# Shaping a minibinder for a bacterial nucleotidyltransferase domain protein

Our target was a bacterial protein containing a polymerase beta nucleotidyltransferase domain, and the sequence here may be just one domain of it.

Target sequence: MKGSQAKILEKSRPQTSVLDYSREELVALLREKLAAHPDVVQAFLHGSVAGGRAGAWSDLDLIIVARTAEPFIERARAFFNILEIGIPADILVYTPDEFAAMRALTTGFWKGFRENHIQLV

The binder began as this 89-residue miniprotein: MIEELLKFIEEEAKNPPKSLIAFVLDKRGEEPYVSGYDEEVYNNLVDKYEEVVKSMPKETIIEELKKFREETPNPLAKTVVDVMIEDLQ

Computed backbone of the complex, before any changes:
């Protein structure tokens, strides 16, 4: 009975986390969701998950490079199928020309991105 | 001072830009798709914008925002000034 009570408590309140998956499993899940989007030219996982510093509550940090006529602020909504994984995601979507300009920036964000990311597409 | 506002937008758009995205979504009345943004950066943007609106004619502000929009290559910076132009019209 003692082990059954502990298992019941854990089962009644599960929460999906980056730590529930190996990195390879996360990459495969992300690639599956991105495959629904033929307009994507490149996509990257970056940030703490890509760097191996993720905690249980870490977001998926994604940069997607896609051919799109949509205004910048509207682009991420098309990729909300990624949220079906059950982990919060921060999604930035650039066109190829925009990405080329942004990735060349010397700020800490773009330096960190250049030093540590996993290419998904 | 509009120069200080525009400089702030340009510099902050070069970093992970959650606060600027939150500002845009709030001005358009949309639910944010970002979380954990820096509230100090957000509040600074709001304060700088409101100071400009109080200090200058709206038409002059719009002219300067349009000039900046054409000059910056950063798509988020363009978007931030676009919602400011919308707000003033």
């Amino acid at each position: 009975m003692k082990g059954s009570q502990a298992k019941i408590l854990e089962k009644s309140r599960p929460q999906t986390s980056v730590l529930d998956y190996s990195r390879e499993e996360l990459v495969a899940l992300l690639r599956e969701k991105l495959a629904a989007h033929p307009d994507v030219v490149q996509a990257f996982l970056h940030g703490s998950v890509a760097g191996g510093r993720a905690g249980a509550w870490s977001d998926l940090d994604l940069i997607i490079v896609a051919r799109t006529a949509e205004p910048f602020i509207e682009r991420a909504r098309a990729f909300f199928n990624i949220l079906e994984i059950g982990i919060p995601a921060d999604i930035l979507v650039y066109t190829p020309d925009e990405f080329a300009a942004m990735r060349a920036l010397t700020t800490g964000f773009w330096k960190g991105f250049r030093e540590n990311h996993i290419q998904l597409v | 001072m509009i120069e200080e506002l525009l400089k702030f937008i340009e510099e902050e758009a070069k970093n992970p830009p959650k606060s600027l995205i939150a500002f845009v979504l709030d001005k358009r009345g949309e639910e944010p798709y970002v979380s954990g943004y820096d509230e100090e950066v957000y509040n600074n943007l709001v304060d700088k914008y409101e100071e400009v609106v109080k200090s200058m004619p709206k038409e002059t502000i719009i002219e300067e925002l349009k000039k900046f929009r054409e000059e910056t290559p950063n798509p988020l910076a363009k978007t931030v000034v676009d919602v400011m132009i919308e707000d003033l019209q």

The site on the target took in a mostly helical stretch from Pro71 to Arg75, the strand residues Asp90, Leu92 and Tyr94, and a run of helix and loop from Asp97 to Trp110. All the structures and binding outcomes that follow were predicted by computer, and none was measured in the laboratory.

The starting binder had no reliable placement on the target. Each design was made from, and compared with, the best one so far, which we'll call the parent.

## 1. Binder position 79

Mutating threonine 79 to glutamine gave a predicted gain, and this design became the parent. The binder now had a defined pose, with Gln79 lying against the target's Pro71 and Ile73 and hydrogen bonding to the target backbone at Phe72 and Ile73. Glutamine's longer side chain probably reached backbone groups that threonine could not.

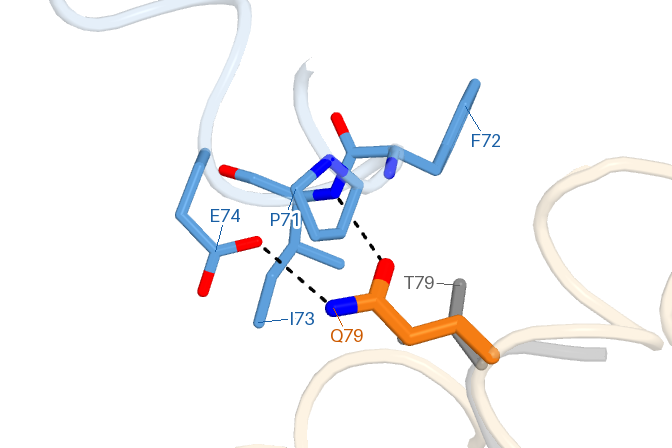
Threonine 79 to glutamine, with the old side chain in gray, the new one in orange, and target Pro71, Phe72, Ile73 and Glu74 in blue. Dashes in these pictures mark polar contacts in a single prediction; the description keeps to bonds found in a majority of the models.

## 2. Binder position 73

Proline 73 to isoleucine was predicted to strengthen binding and was kept. In this binder loop, proline had only grazed the target's Glu98, Ala101 and Met102, whereas isoleucine settled onto Ala101. A small alanine on a helix plausibly leaves room for a branched hydrophobic partner.

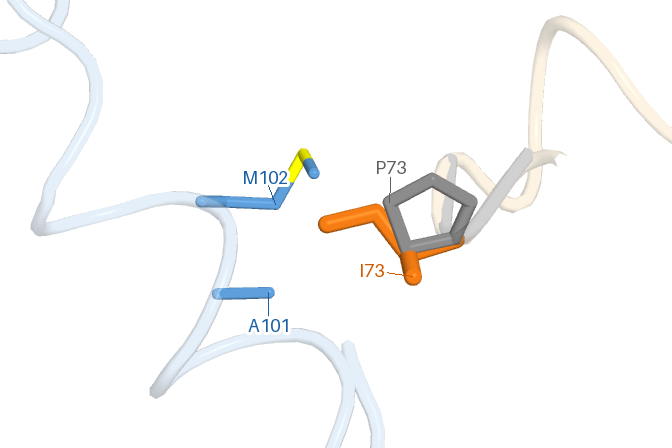
Proline 73 to isoleucine, beside target Ala101 and Met102.

## 3. Binder position 16

Changing proline 16 to tyrosine brought a predicted loss, so the parent stayed. This loop proline had rested on the target's Leu92 and Phe109, but tyrosine found no lasting partner. The pose shifted, bringing binder Pro17 onto target Phe109 and binder Lys18 to target Asp61 and Asp90, apparently without making up the difference.

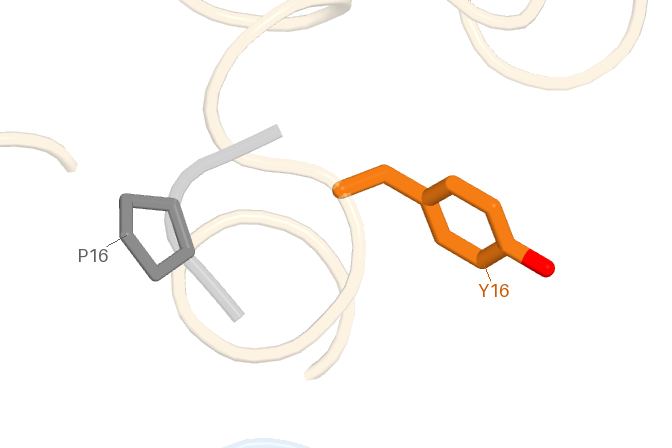
Proline 16 to tyrosine, with the old binder laid onto the new pose and no target residue near enough to draw.

## 4. Binder position 21

Isoleucine 21 to leucine was predicted to weaken binding and was dropped. This residue in the second helix switched from the target's Ile73 to its Phe72, while binder Gln79 lost its contact with target Pro71 and a hydrogen bond to target Glu74. The two side chains are isomers, so shape probably mattered here.

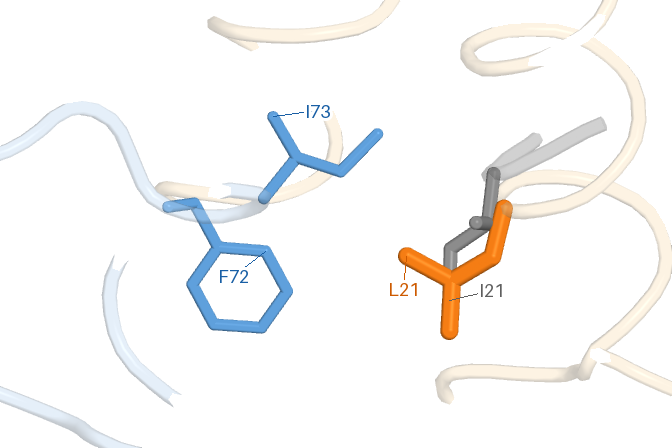
Isoleucine 21 to leucine, with target Phe72 and Ile73.

## 5. Binder positions 28 and 73

Together, arginine 28 to glutamate and isoleucine 73 to leucine caused a large predicted loss, and neither was kept. In the parent, Arg28 had formed a salt bridge with target Glu74, and binder Ile73 had touched target Ala101. Now the binder could not be placed reliably. Repulsion between the glutamates is plausible, but we cannot separate the two mutations.

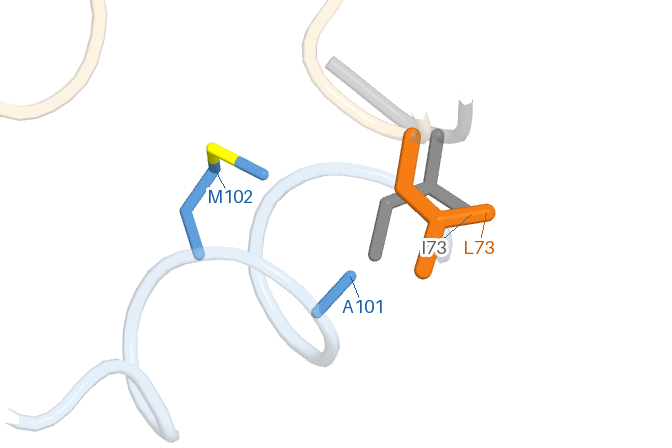
Isoleucine 73 to leucine, near target Ala101 and Met102.

## 6. Binder position 28

With arginine 28 to proline, predicted binding fell sharply, and the parent stood. Target Glu74 lost both its salt bridge to this position and its hydrogen bond from binder Gln79, although binder Lys18 gained a salt bridge to target Asp90. Proline lacks a backbone amide hydrogen and may also have disturbed the second helix.

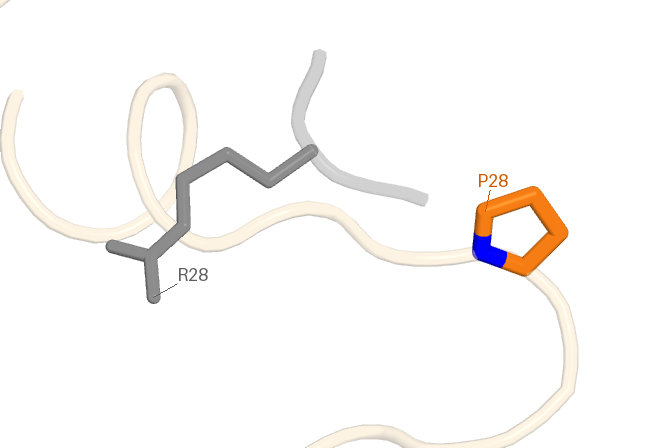
Arginine 28 to proline, with the old binder overlaid on the new pose and no target residue within drawing range.

## 7. Binder position 75

Proline 75 to valine produced a large predicted loss and was discarded. At the start of the binder's fifth helix, proline had nestled against the target's Phe72, Tyr94 and Glu98. With valine, no dependable pose emerged. Proline rings sit well against aromatic faces and suit the beginning of a helix, and either property could have mattered.

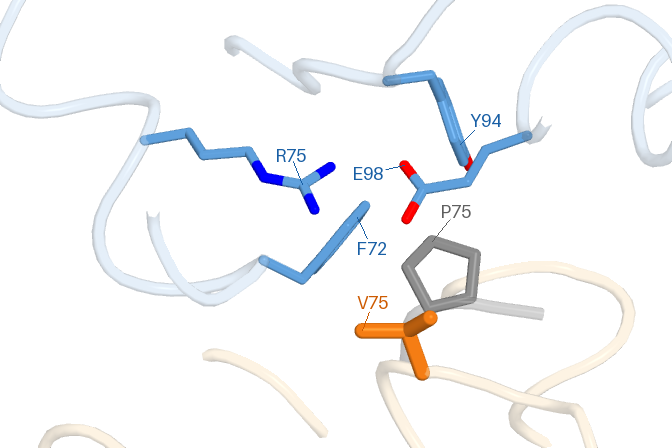
Proline 75 to valine, among target Phe72, Arg75, Tyr94 and Glu98.

## 8. Binder positions 15 and 31

Pairing asparagine 15 to aspartate with glutamate 31 to aspartate yielded a predicted gain, and both loop mutations were carried forward. Asp15 kept the hydrogen bond to target Thr107 and the packing against target Phe109, though here it lacked asparagine's bond to the Phe109 backbone. Position 31 had no stable target contact either way, and binder Ile73 additionally reached target Asp97. These contacts don't clearly explain the gain, and neither mutation can take sole credit.

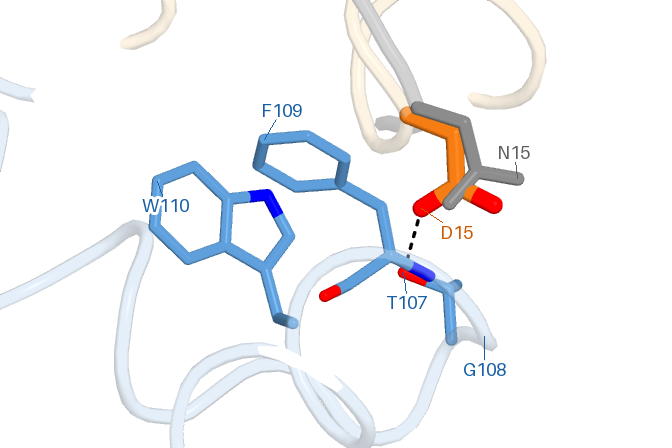
Asparagine 15 to aspartate, alongside target Thr107, Gly108, Phe109 and Trp110.

## 9. Binder position 28

Trimming arginine 28 to alanine weakened predicted binding, so arginine remained. The salt bridge to target Glu74 disappeared, as did binder Gln79's hydrogen bond to that residue. A methyl group was presumably too short and nonpolar to support this cluster.

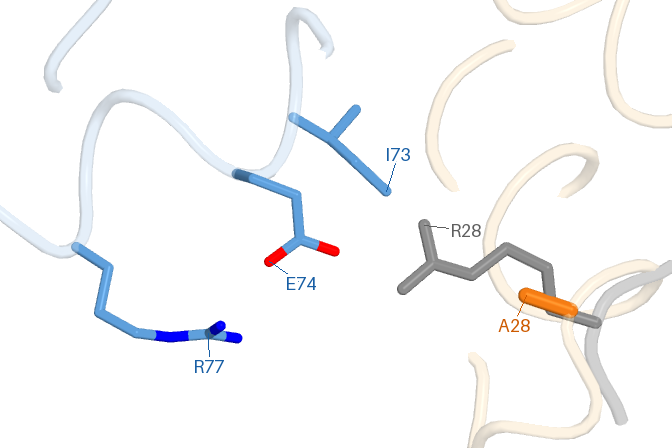
Arginine 28 to alanine, with target Ile73, Glu74 and Arg77.

## 10. Binder position 16

Proline 16 to glutamate was predicted to weaken binding greatly and was set aside. The contacts with target Leu92 and Phe109 vanished, and the neighbors suffered too: binder Lys14 came off target Thr107, and binder Asp15 off Phe109. A flexible, charged side chain seemed a poor match for this hydrophobic patch.

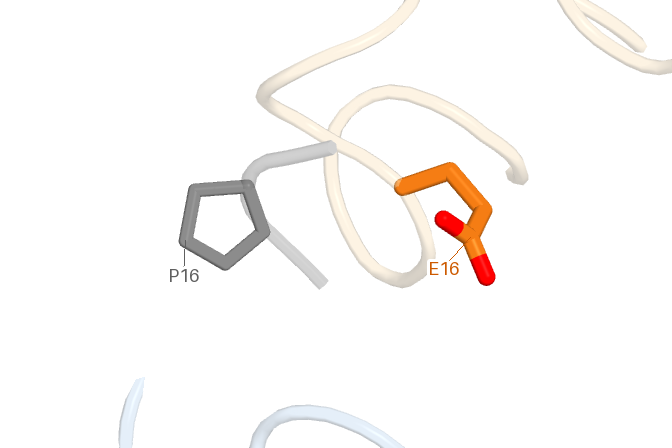
Proline 16 to glutamate, with the old binder superimposed on the new pose and no target residue close enough to show.

## 11. Binder position 16

Mutating proline 16 to alanine also gave a large predicted loss, leaving the parent unchanged. Alanine held neither Leu92 nor Phe109 on the target, the pose moved, and binder Asp15 let go of target Thr107 and Phe109. Being small and nonpolar was evidently insufficient, which suggests that proline's ring both supplied contact and shaped the loop.

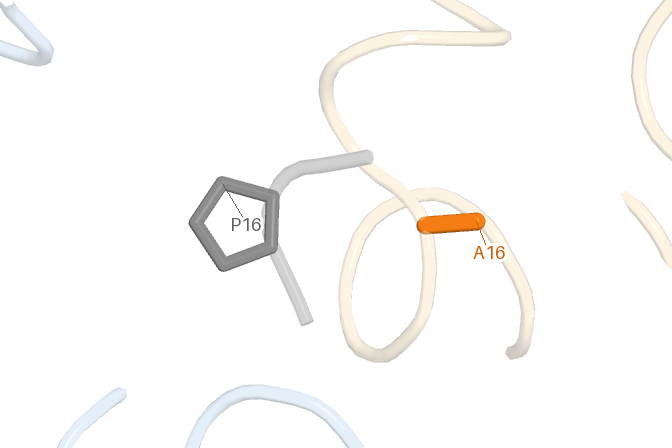
Proline 16 to alanine, with the old binder laid over the new pose and no target residue near enough to appear.

## 12. Binder position 74

Asparagine 74 to isoleucine left predicted binding about the same and was not adopted. Both side chains leaned on target Met102 from their loop, though binder Ile73 lost touch with target Asp97. Extra hydrophobicity seemed to offer no net benefit here.

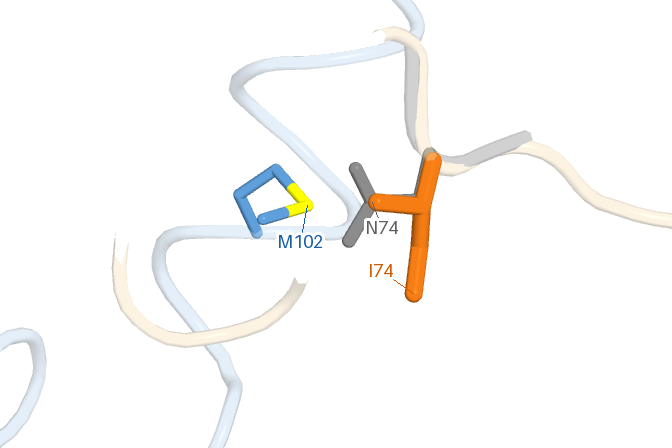
Asparagine 74 to isoleucine, next to target Met102.

## 13. Binder positions 16 and 18

Combining proline 16 to arginine with lysine 18 to valine led to a large predicted loss, and both were dropped. Position 16 gave up target Leu92 and Phe109, position 18 in the second helix lost its faint touch on target Asp90, and the binder shifted. The earlier designs suggest that removing proline could have been enough, so valine's effect remained unknown.

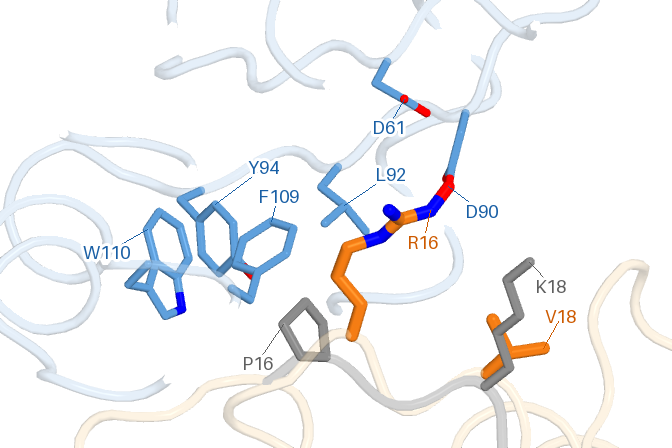
Proline 16 to arginine and lysine 18 to valine, with target Asp61, Asp90, Leu92, Tyr94, Phe109 and Trp110.

## 14. Binder position 15

Aspartate 15 to valine was predicted to weaken binding severely, and aspartate stayed. Valine still lay against target Phe109, but its hydrocarbon side chain could not hydrogen bond to target Thr107. Asparagine and aspartate had both made that bond, so this position probably needed a polar group.

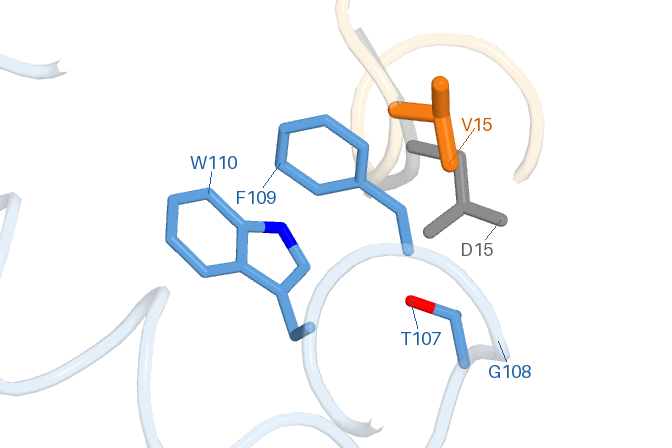
Aspartate 15 to valine, beside target Thr107, Gly108, Phe109 and Trp110.

## 15. Binder position 17

Changing proline 17 to tyrosine delivered a predicted gain and gave us a new parent. Neither residue made a persistent contact with the target, so the contacts don't explain the result. An indirect effect on the loop's shape is one possibility.

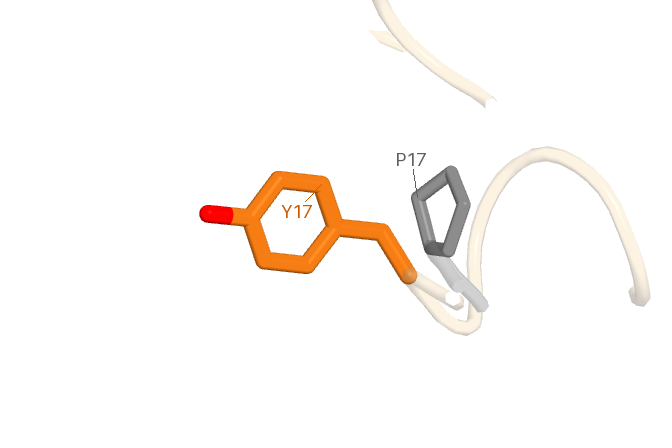
Proline 17 to tyrosine, with no target residue close enough to draw.

## 16. Binder position 28

After mutating arginine 28 to asparagine, predicted binding was essentially unchanged, and the parent was retained. Asparagine only brushed the target's Ile73 and Glu74, so the salt bridge to Glu74 appeared dispensable. Unlike alanine and proline, asparagine did not cost binder Gln79 its hydrogen bond to Glu74, which may be why it was tolerated.

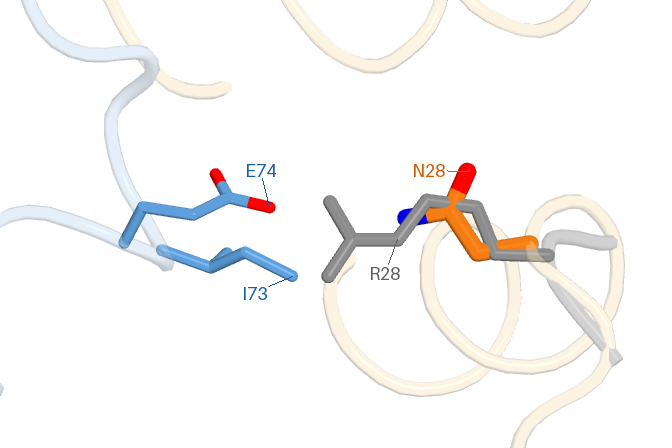
Arginine 28 to asparagine, near target Ile73 and Glu74.

## 17. Binder position 14

Lysine 14 to glutamate resulted in a predicted loss and was not kept. From the end of the first helix, glutamate still rested on target Leu105 and Thr107, but the hydrogen bond from this position's backbone to target Trp110 was gone. Binder Asp15 also lost its bonds to target Thr107 and the Phe109 backbone, the latter present again in this parent. Adjacent negative charges may have unsettled the loop.

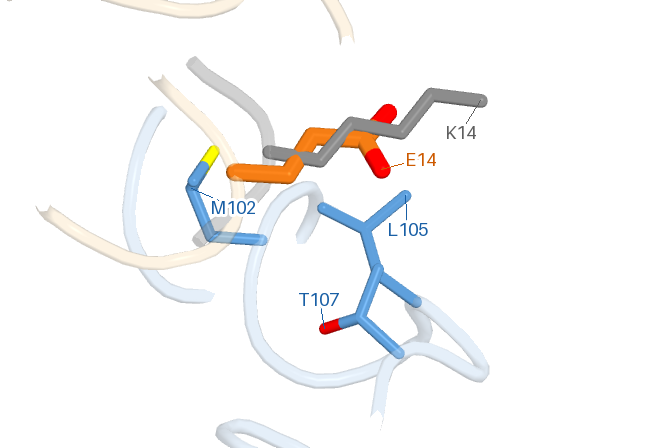
Lysine 14 to glutamate, with target Met102, Leu105 and Thr107.

## 18. Binder position 75

With proline 75 to leucine came a large predicted loss, so the parent stood. The fit against target Phe72, Tyr94 and Glu98 gave way to an uncertain placement of the whole binder. As with valine, hydrophobic character alone seemed unable to replace the ring.

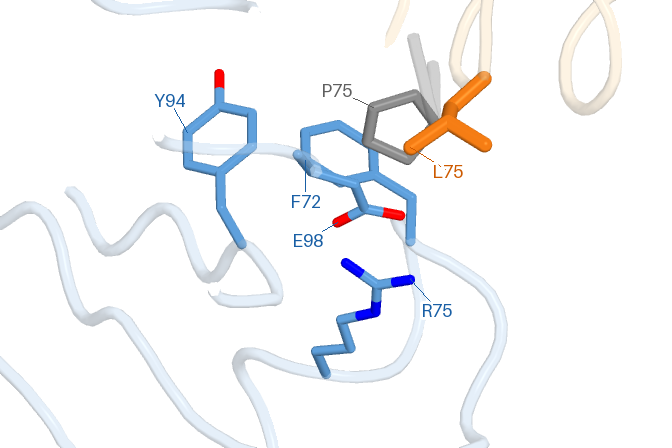
Proline 75 to leucine, facing target Phe72, Arg75, Tyr94 and Glu98.

## 19. Binder position 75

Proline 75 to phenylalanine was predicted to weaken binding drastically and was discarded. An aromatic residue might in principle pair with the target's Phe72 and Tyr94, where proline had sat, yet no trustworthy pose remained. All three replacements pointed to a need for proline's compact shape or constrained backbone.

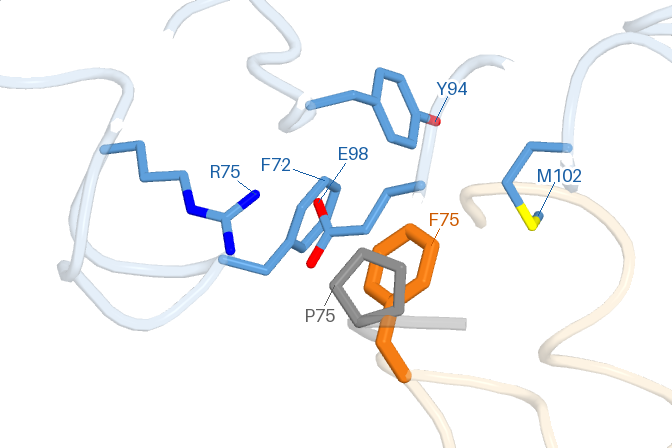
Proline 75 to phenylalanine, among target Phe72, Arg75, Tyr94, Glu98 and Met102.

## What this target wants from a binder

The best overall was design 15, a large predicted gain over the start, with a confidently modelled interface. It carried asparagine 15 to aspartate, proline 17 to tyrosine, glutamate 31 to aspartate, proline 73 to isoleucine and threonine 79 to glutamine.

Final sequence: MIEELLKFIEEEAKDPYKSLIAFVLDKRGEDPYVSGYDEEVYNNLVDKYEEVVKSMPKETIIEELKKFREETINPLAKQVVDVMIEDLQ

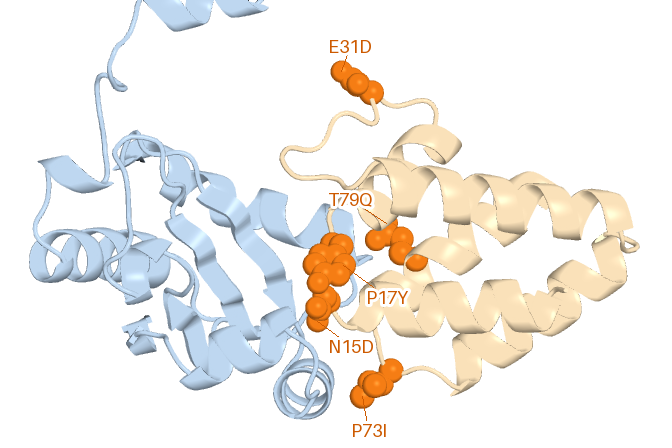
The whole final complex, with the target in pale blue, the binder in pale orange and the side chains that differ from the start as orange spheres.

The predictions favored two binder prolines set against aromatic surfaces: Pro16 on the target's Leu92 and Phe109, and Pro75 on its Phe72 and Tyr94. Near each, they favored a hydrogen-bonding side chain, a short one such as aspartate at 15 for target Thr107, and glutamine at 79 for target Glu74 and the backbone just before it.

Around those anchors, the preference was for isoleucine at 21 against target Ile73, isoleucine at 73 against target Ala101, and lysine over glutamate at 14. Position 28 accepted arginine or asparagine, position 74 accepted asparagine or isoleucine, and tyrosine at 17 helped for reasons that stayed unclear. In the final model, binder Lys18, Val24 and Leu76 also met target Asp90, Ile73 and Phe72 respectively, but their contributions were never isolated.

The predictions argued against replacing either anchoring proline, removing the polar group at 15, using leucine at 21, or placing alanine or proline at 28. Above all, they favored side chains whose shape fitted the target while leaving their neighbors' hydrogen bonds intact.